Side-chain edits in a minibinder against 60S ribosomal protein L25

The binder covers a surface of 60S ribosomal protein L25 formed by a strand and loop near the N-terminus, an adjoining helix with several acidic residues, and the C-terminal helix and tail. It is a 93-residue minibinder that meets this surface with its third, fourth and fifth helices. All structures and binding changes here are computed rather than measured.

Target sequence: MDAYKVIVSPIASETAMKKVEDGNILVFQVDIKANKNQIKSAVKELYEVDVQYVHTLVRPNGTKKAYIRLTADHDALDVANRIGYI

Starting binder: GVDEVIAAIESAPVDRRADVALRYVRQAKDFSLPDLVRLAFVLGRVMRETPSKGKRRELFRAYFEALGEERREAVVRPLQRAIREEPELRAAQ

Backbone model:
């Protein structure tokens, strides 16, 4: 699956921004059909980072949200401008 | 306006740009959405040029606080679209 089809858009809620800032976690809306391995691969391809884990949930509106924790040798703030946060 | 803020940041030595940005970032509350997108590109460059994680975090927080929650999504959406439509912008960043 194309990495830009998997990673739909960053989520910019107050909670998501705090996770980027404090938790080393990226927060995206992802394709509803994407599994955790596809999400991990897409993030590694697009942003050249290593991923510690991916957690997903399906929101009540039917969209999938992904929480993507980076390994300690990467910093979510350093990728923020490539993601579109800043 | 945004042109003056960007000029002030870009005229400063690289190791001082984050401090200059922090001084002026509160003016972002008064900028138009297109001007905020322009400012965001400049601030992203400043963050990449700034080795201190504490300074990068401070600038990130200050910018998003100045926008307020209402305007964050409105700025992030066109910025993301621009980056995806211009891969050279992402690679050059």
């Amino acid at each position: 699956m194309d990495a830009y089809k998997v990673i739909v858009s960053p989520i910019a809620s107050e909670t998501a921004m705090k996770k980027v800032e404090d938790g080393n976690i990226l927060v995206f809306q992802v394709d509803i059909k994407a599994n955790k391995n596809q999400i991990k691969s897409a993030v590694k391809e697009l942003y050249e980072v290593d991923v510690q884990y991916v957690h997903t949930l399906v929101r009540p509106n039917g969209t999938k949200k992904a929480y993507i924790r980076l390994t300690a040798d990467h910093d979510a703030l350093d990728v923020a401008n490539r993601i579109g946060y800043i | 306006g945004v042109d003056e803020v960007i000029a002030a940041i870009e005229s400063a030595p690289v190791d001082r740009r984050a401090d200059v940005a922090l001084r002026y970032v509160r003016q972002a509350k008064d900028f138009s959405l297109p001007d905020l997108v322009r400012l965001a590109f400049v601030l992203g460059r400043v963050m990449r040029e700034t080795p201190s994680k504490g300074k990068r975090r401070e600038l990130f927080r200050a910018y998003f606080e100045a926008l307020g929650e209402e305007r964050r999504e409105a700025v992030v959406r066109p910025l993301q679209r621009a980056i995806r439509e211009e891969p050279e912008l992402r690679a050059a960043q």

Each candidate is made from the baseline, the best design up to that point.

The first candidate, R61E, replaces a helix 4 arginine that forms salt bridges with target Glu21 and Asp22. For this variant, predicted affinity declines sharply. The binder can no longer be placed reliably on the target, probably because the edit turns attraction to two carboxylates into repulsion.

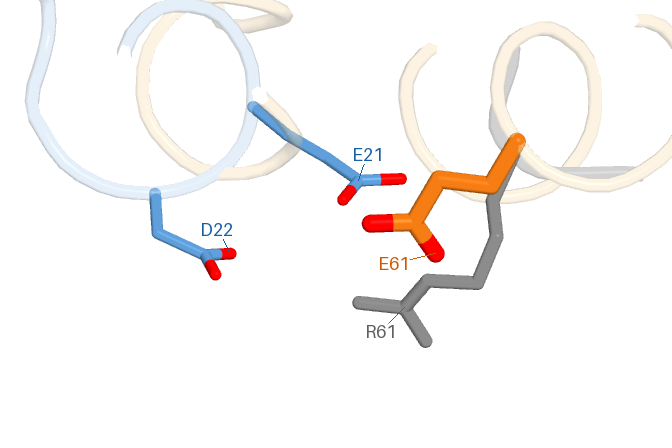
R61E is overlaid on the earlier pose, with the old side chain gray, the new one orange, and target Glu21 and Asp22 blue. In every panel, a dashed line is a polar contact in that particular model; the discussion ignores those that don't recur across predictions.

R61N exchanges the same salt-bridging arginine for a neutral amide. Once it is introduced, the design is predicted to be a much weaker binder, again with no dependable pose. Since asparagine adds no negative charge, losing the long, positive side chain appears to be damaging in itself.

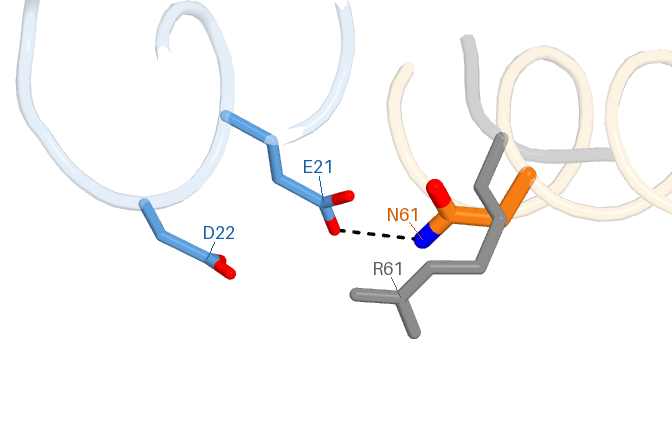
R61N is shown with target Glu21 and Asp22.

Q80H alters a helix 5 glutamine that hydrogen-bonds to the backbone of target Val8 and rests on Ser9 and Pro10. Under this edit, modelled binding is far better. Histidine keeps the Pro10 contact and bonds instead to the backbone of target Ile83, while binder Gly44 and Arg48 gain hydrogen bonds to target Asn81. The ring may seat the binder better by bridging the target's two terminal regions. Q80H enters the baseline.

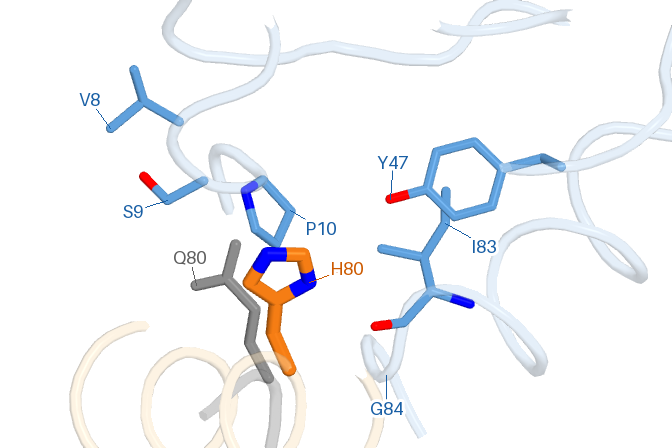
Q80H is shown with target Val8, Ser9, Pro10 and Ile83.

The next candidate pairs L79A, at a leucine lying against target Gly84 and Ile86, with H80Q, at the histidine spanning target Pro10 and Ile83. When it comes to this pair, predicted binding gets much worse. Ala79 only grazes Gly84, and Gln80 touches Pro10 and Ile83 without the hydrogen bond. Undoing Q80H could explain much of the loss, so the cost of alanine alone is unknown.

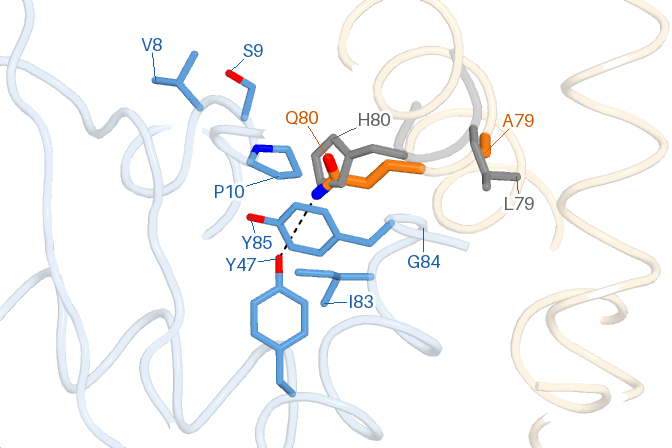
L79A and H80Q appear beside target Pro10, Ile83 and Gly84.

R84L removes a helix 5 arginine that hydrogen-bonds to the backbone of target Tyr4 and Ile7. The computed call is weaker binding. Leucine settles against target Leu46, but this nonpolar contact apparently cannot replace the bonds that held the target's N-terminal segment.

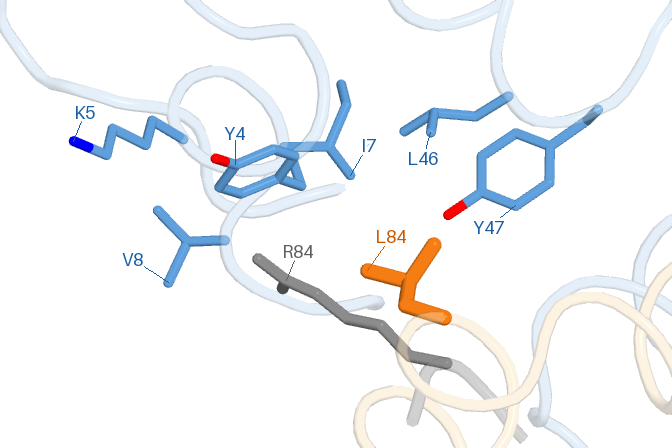
R84L is shown with target Tyr4, Ile7 and Leu46.

L79M puts methionine in place of the leucine beside target Gly84 and Ile86. For this variant, predicted affinity holds about steady. Methionine touches both residues too, suggesting that a flexible hydrophobic chain of similar size serves equally well. The baseline keeps leucine.

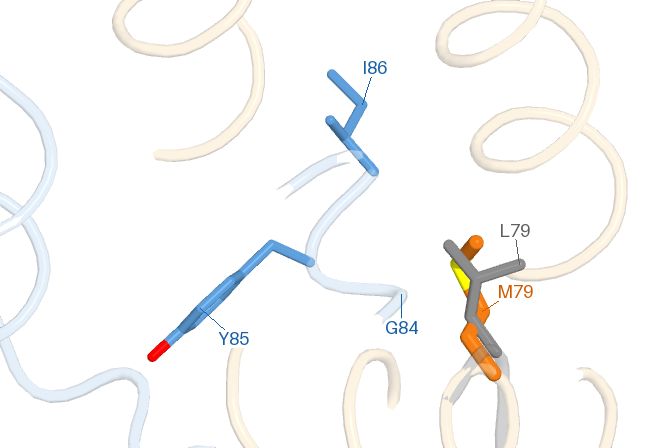
L79M appears beside target Gly84, Tyr85 and Ile86.

K53R changes a helix 4 lysine that forms a salt bridge with target Asp75. Once arginine is introduced, the binder is expected to bind more tightly. It retains the bridge, hydrogen-bonds to the backbone of target Glu21 and lies against Leu77. Its broad guanidinium group probably helps by engaging several partners at once. K53R is carried forward.

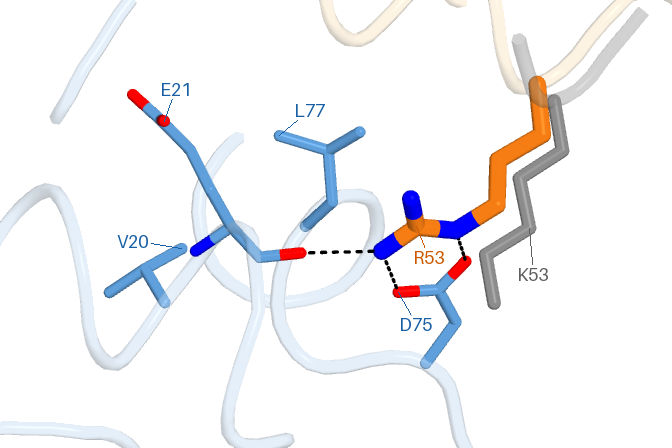
K53R is shown with target Glu21, Asp75 and Leu77.

E88R reverses the charge of a binder loop residue that has no lasting contact with the target. Under this edit, predicted binding is essentially unaffected. Arginine finds no partner either, which likely explains the indifference, and the edit is not kept.

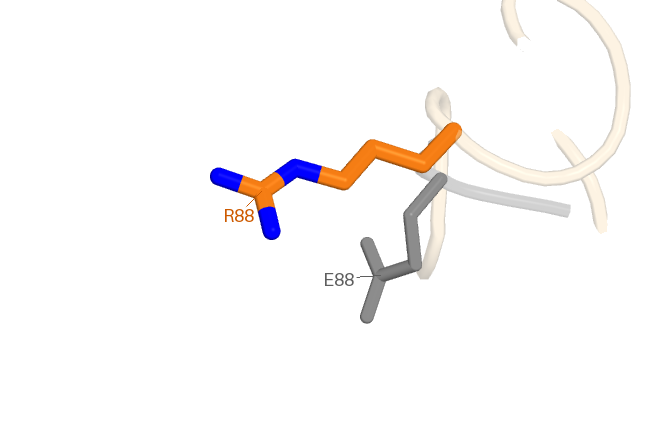
E88R is shown with no target residue near enough to draw.

R72A truncates a helix 5 arginine paired with target Glu14. When it comes to this edit, modelled binding stays about where it was, and the baseline stands. Alanine just brushes target Ala12, and binder Arg61 also loses its bridge to Glu14. Binder Glu69 and Glu73 pick up contacts with target Ser13, so either these compensate or the Glu14 bridges contribute little.

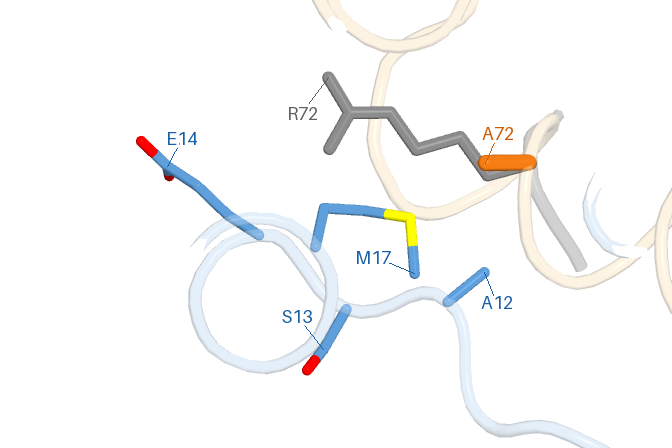
R72A appears beside target Ala12, Ser13 and Glu14.

G44R adds a long side chain to a helix 3 glycine whose backbone hydrogen-bonds to target Asn81. The predicted result is worse binding. Arginine keeps that bond and adds others to the backbone of target Asn81 and Arg82. However, binder Ala40 leaves target Ile86, and binder His80 loses its bond to target Ile83. The added bulk may disturb a close fit against the target's C-terminal region.

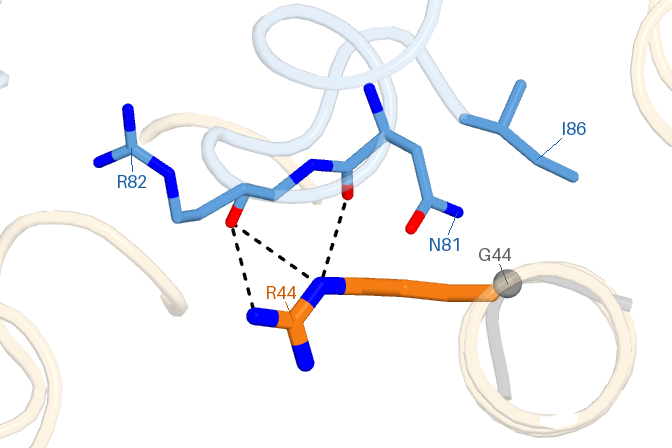
G44R is shown with target Asn81, Arg82 and Ile86.

L79P substitutes proline for the helix 5 leucine that meets target Gly84 and Ile86. For this variant, computed affinity falls steeply. Proline touches target Ile83 instead, and the neighboring His80 loses its hold on target Pro10 and Ile83. Because methionine is tolerated here, the likely causes are proline's short reach and its tendency to distort helices.

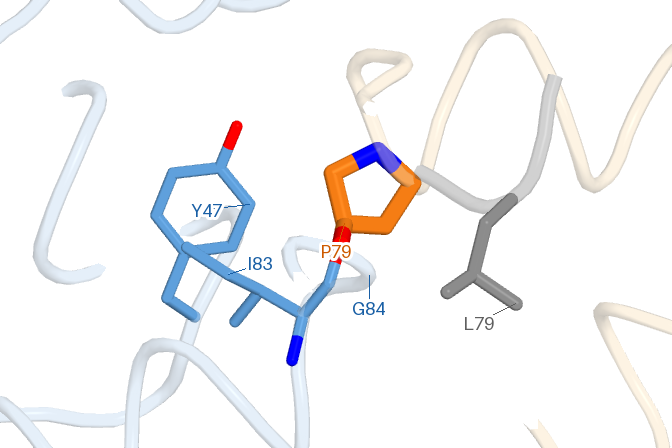
L79P is shown near target Ile83 and Gly84, with the old binder overlaid on the new pose.

R72W places a large aromatic ring where arginine pairs with target Glu14. Once it is introduced, the design becomes a weaker binder in the prediction. Tryptophan contacts target Ala12, Ser13, Met17 and Tyr85, but binder Phe64 comes away from Tyr85. Alanine gives up the same salt bridge without evident cost, so crowding is the more plausible explanation.

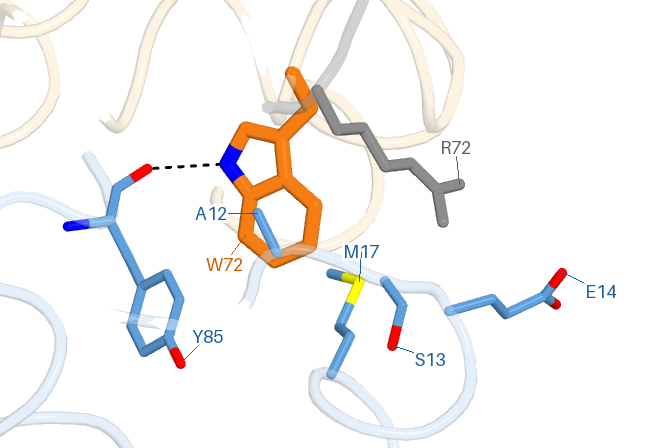
R72W appears among target Ala12, Ser13, Glu14, Met17 and Tyr85.

Another candidate combines F41M and H80F. Binder Phe41 has no persistent target contact, while His80 touches target Pro10 and bonds to the backbone of target Ile83. Under these edits, predicted binding is better, and both join the baseline. Met41 stays off the target, whereas Phe80 rests on target Ser9, Pro10 and Phe28, and the binder's Ile83 now meets the target's Ile83. Nonpolar packing by the ring plausibly outweighs the lost hydrogen bond, although neither edit is tested alone.

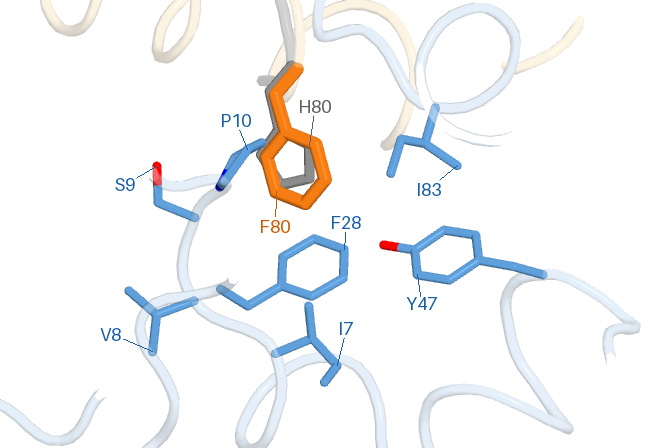
H80F is shown with target Ser9, Pro10 and Phe28.

I83V shortens the helix 5 isoleucine that touches target Ile83. When it comes to this edit, expected binding hardly moves. Valine keeps the contact and also meets target Gly84, so the extra carbon of isoleucine seems dispensable. The baseline is unchanged.

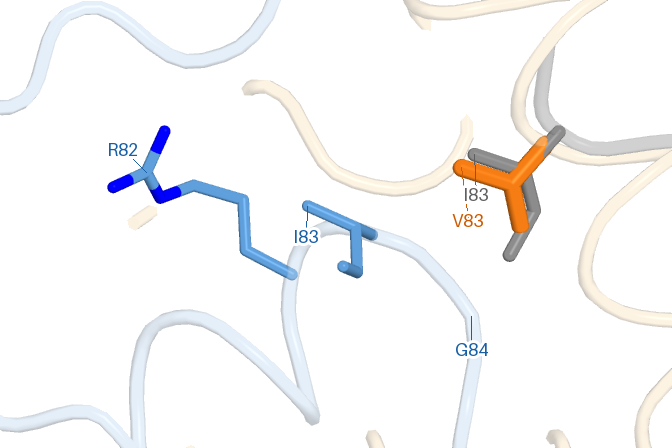
Binder edit I83V appears beside target Arg82, Ile83 and Gly84.

G44R is next applied to the updated baseline, in which the glycine backbone still bonds to target Asn81. The computed call is again worse. Arginine adds contacts with target Asn81, Arg82 and Ile86, but binder Ala40 loses Ile86, and binder Arg48 and Arg90 lose hydrogen bonds to Asn81. In both backgrounds, the large side chain seems to displace more useful contacts than it makes.

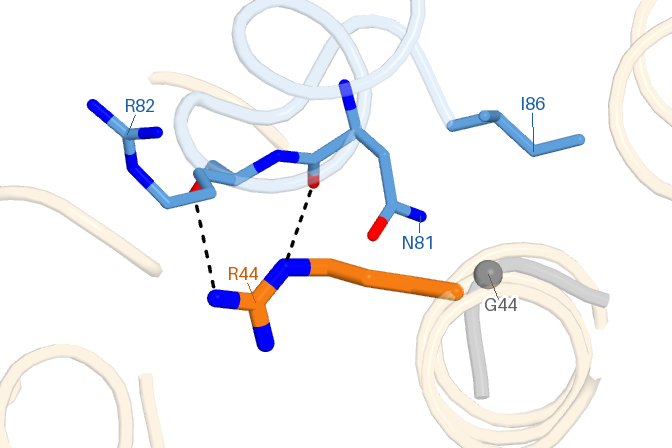
G44R is drawn beside target Asn81, Arg82 and Ile86.

R56Y and R77T together replace a helix 4 arginine that pairs with target Asp78 and a helix 5 arginine that only skims target Ser9. For this variant, predicted affinity declines greatly. Tyr56 contacts target Leu77 and hydrogen-bonds to Asp78, Thr77 makes no consistent contact, and binder Met47 separates from target Leu77 and Asn81. The lost charge at position 56 and the disturbed Met47 packing may be responsible, but the effects of the two edits cannot be separated.

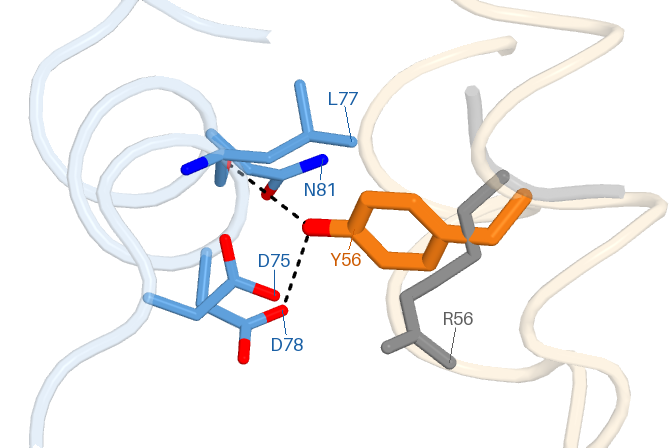
R56Y is shown with target Asp75, Leu77, Asp78 and Asn81.

The best design overall carries F41M, K53R and Q80F, the last reached by way of histidine. It is predicted to bind far better than the starting design, and its interface is modelled with confidence.

Final binder: GVDEVIAAIESAPVDRRADVALRYVRQAKDFSLPDLVRLAMVLGRVMRETPSRGKRRELFRAYFEALGEERREAVVRPLFRAIREEPELRAAQ

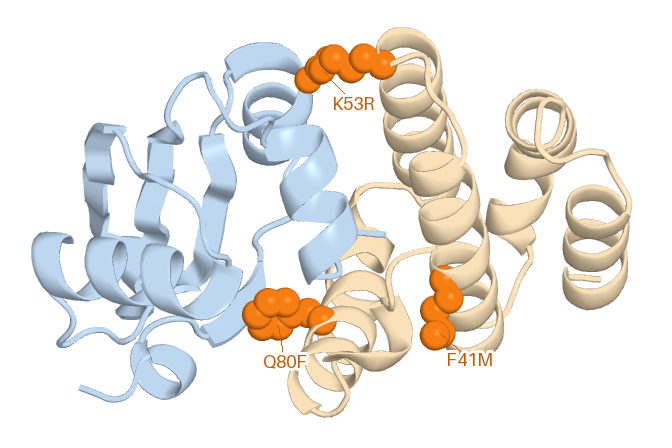
The final complex is shown with the target pale blue, the binder pale orange, and side chains that differ from the start as orange spheres.

Against this target, the predictions favor a hydrophobic center bordered by arginines. In the center, binder Met47, Phe60, Phe64 and Leu79 together cover target Met17, Leu77 and the tail ending in Ile86. Of these, only position 79 is varied, and it accepts leucine or methionine. Position 80 favors a ring against target Pro10, either histidine or, in combination with F41M, phenylalanine. At the border, the predictions favor arginine at 61 and 53, facing the acidic surface around target Glu21 and Asp75, and at 84, where it bonds to the target backbone. Arg56 is probably worth keeping as well.

The predictions tolerate alanine at binder position 72, valine at 83 and arginine at 88. They disfavor an acidic or short neutral residue at 61, proline at 79, and bulky replacements such as arginine at 44 or tryptophan at 72, whose new contacts come at the expense of existing ones.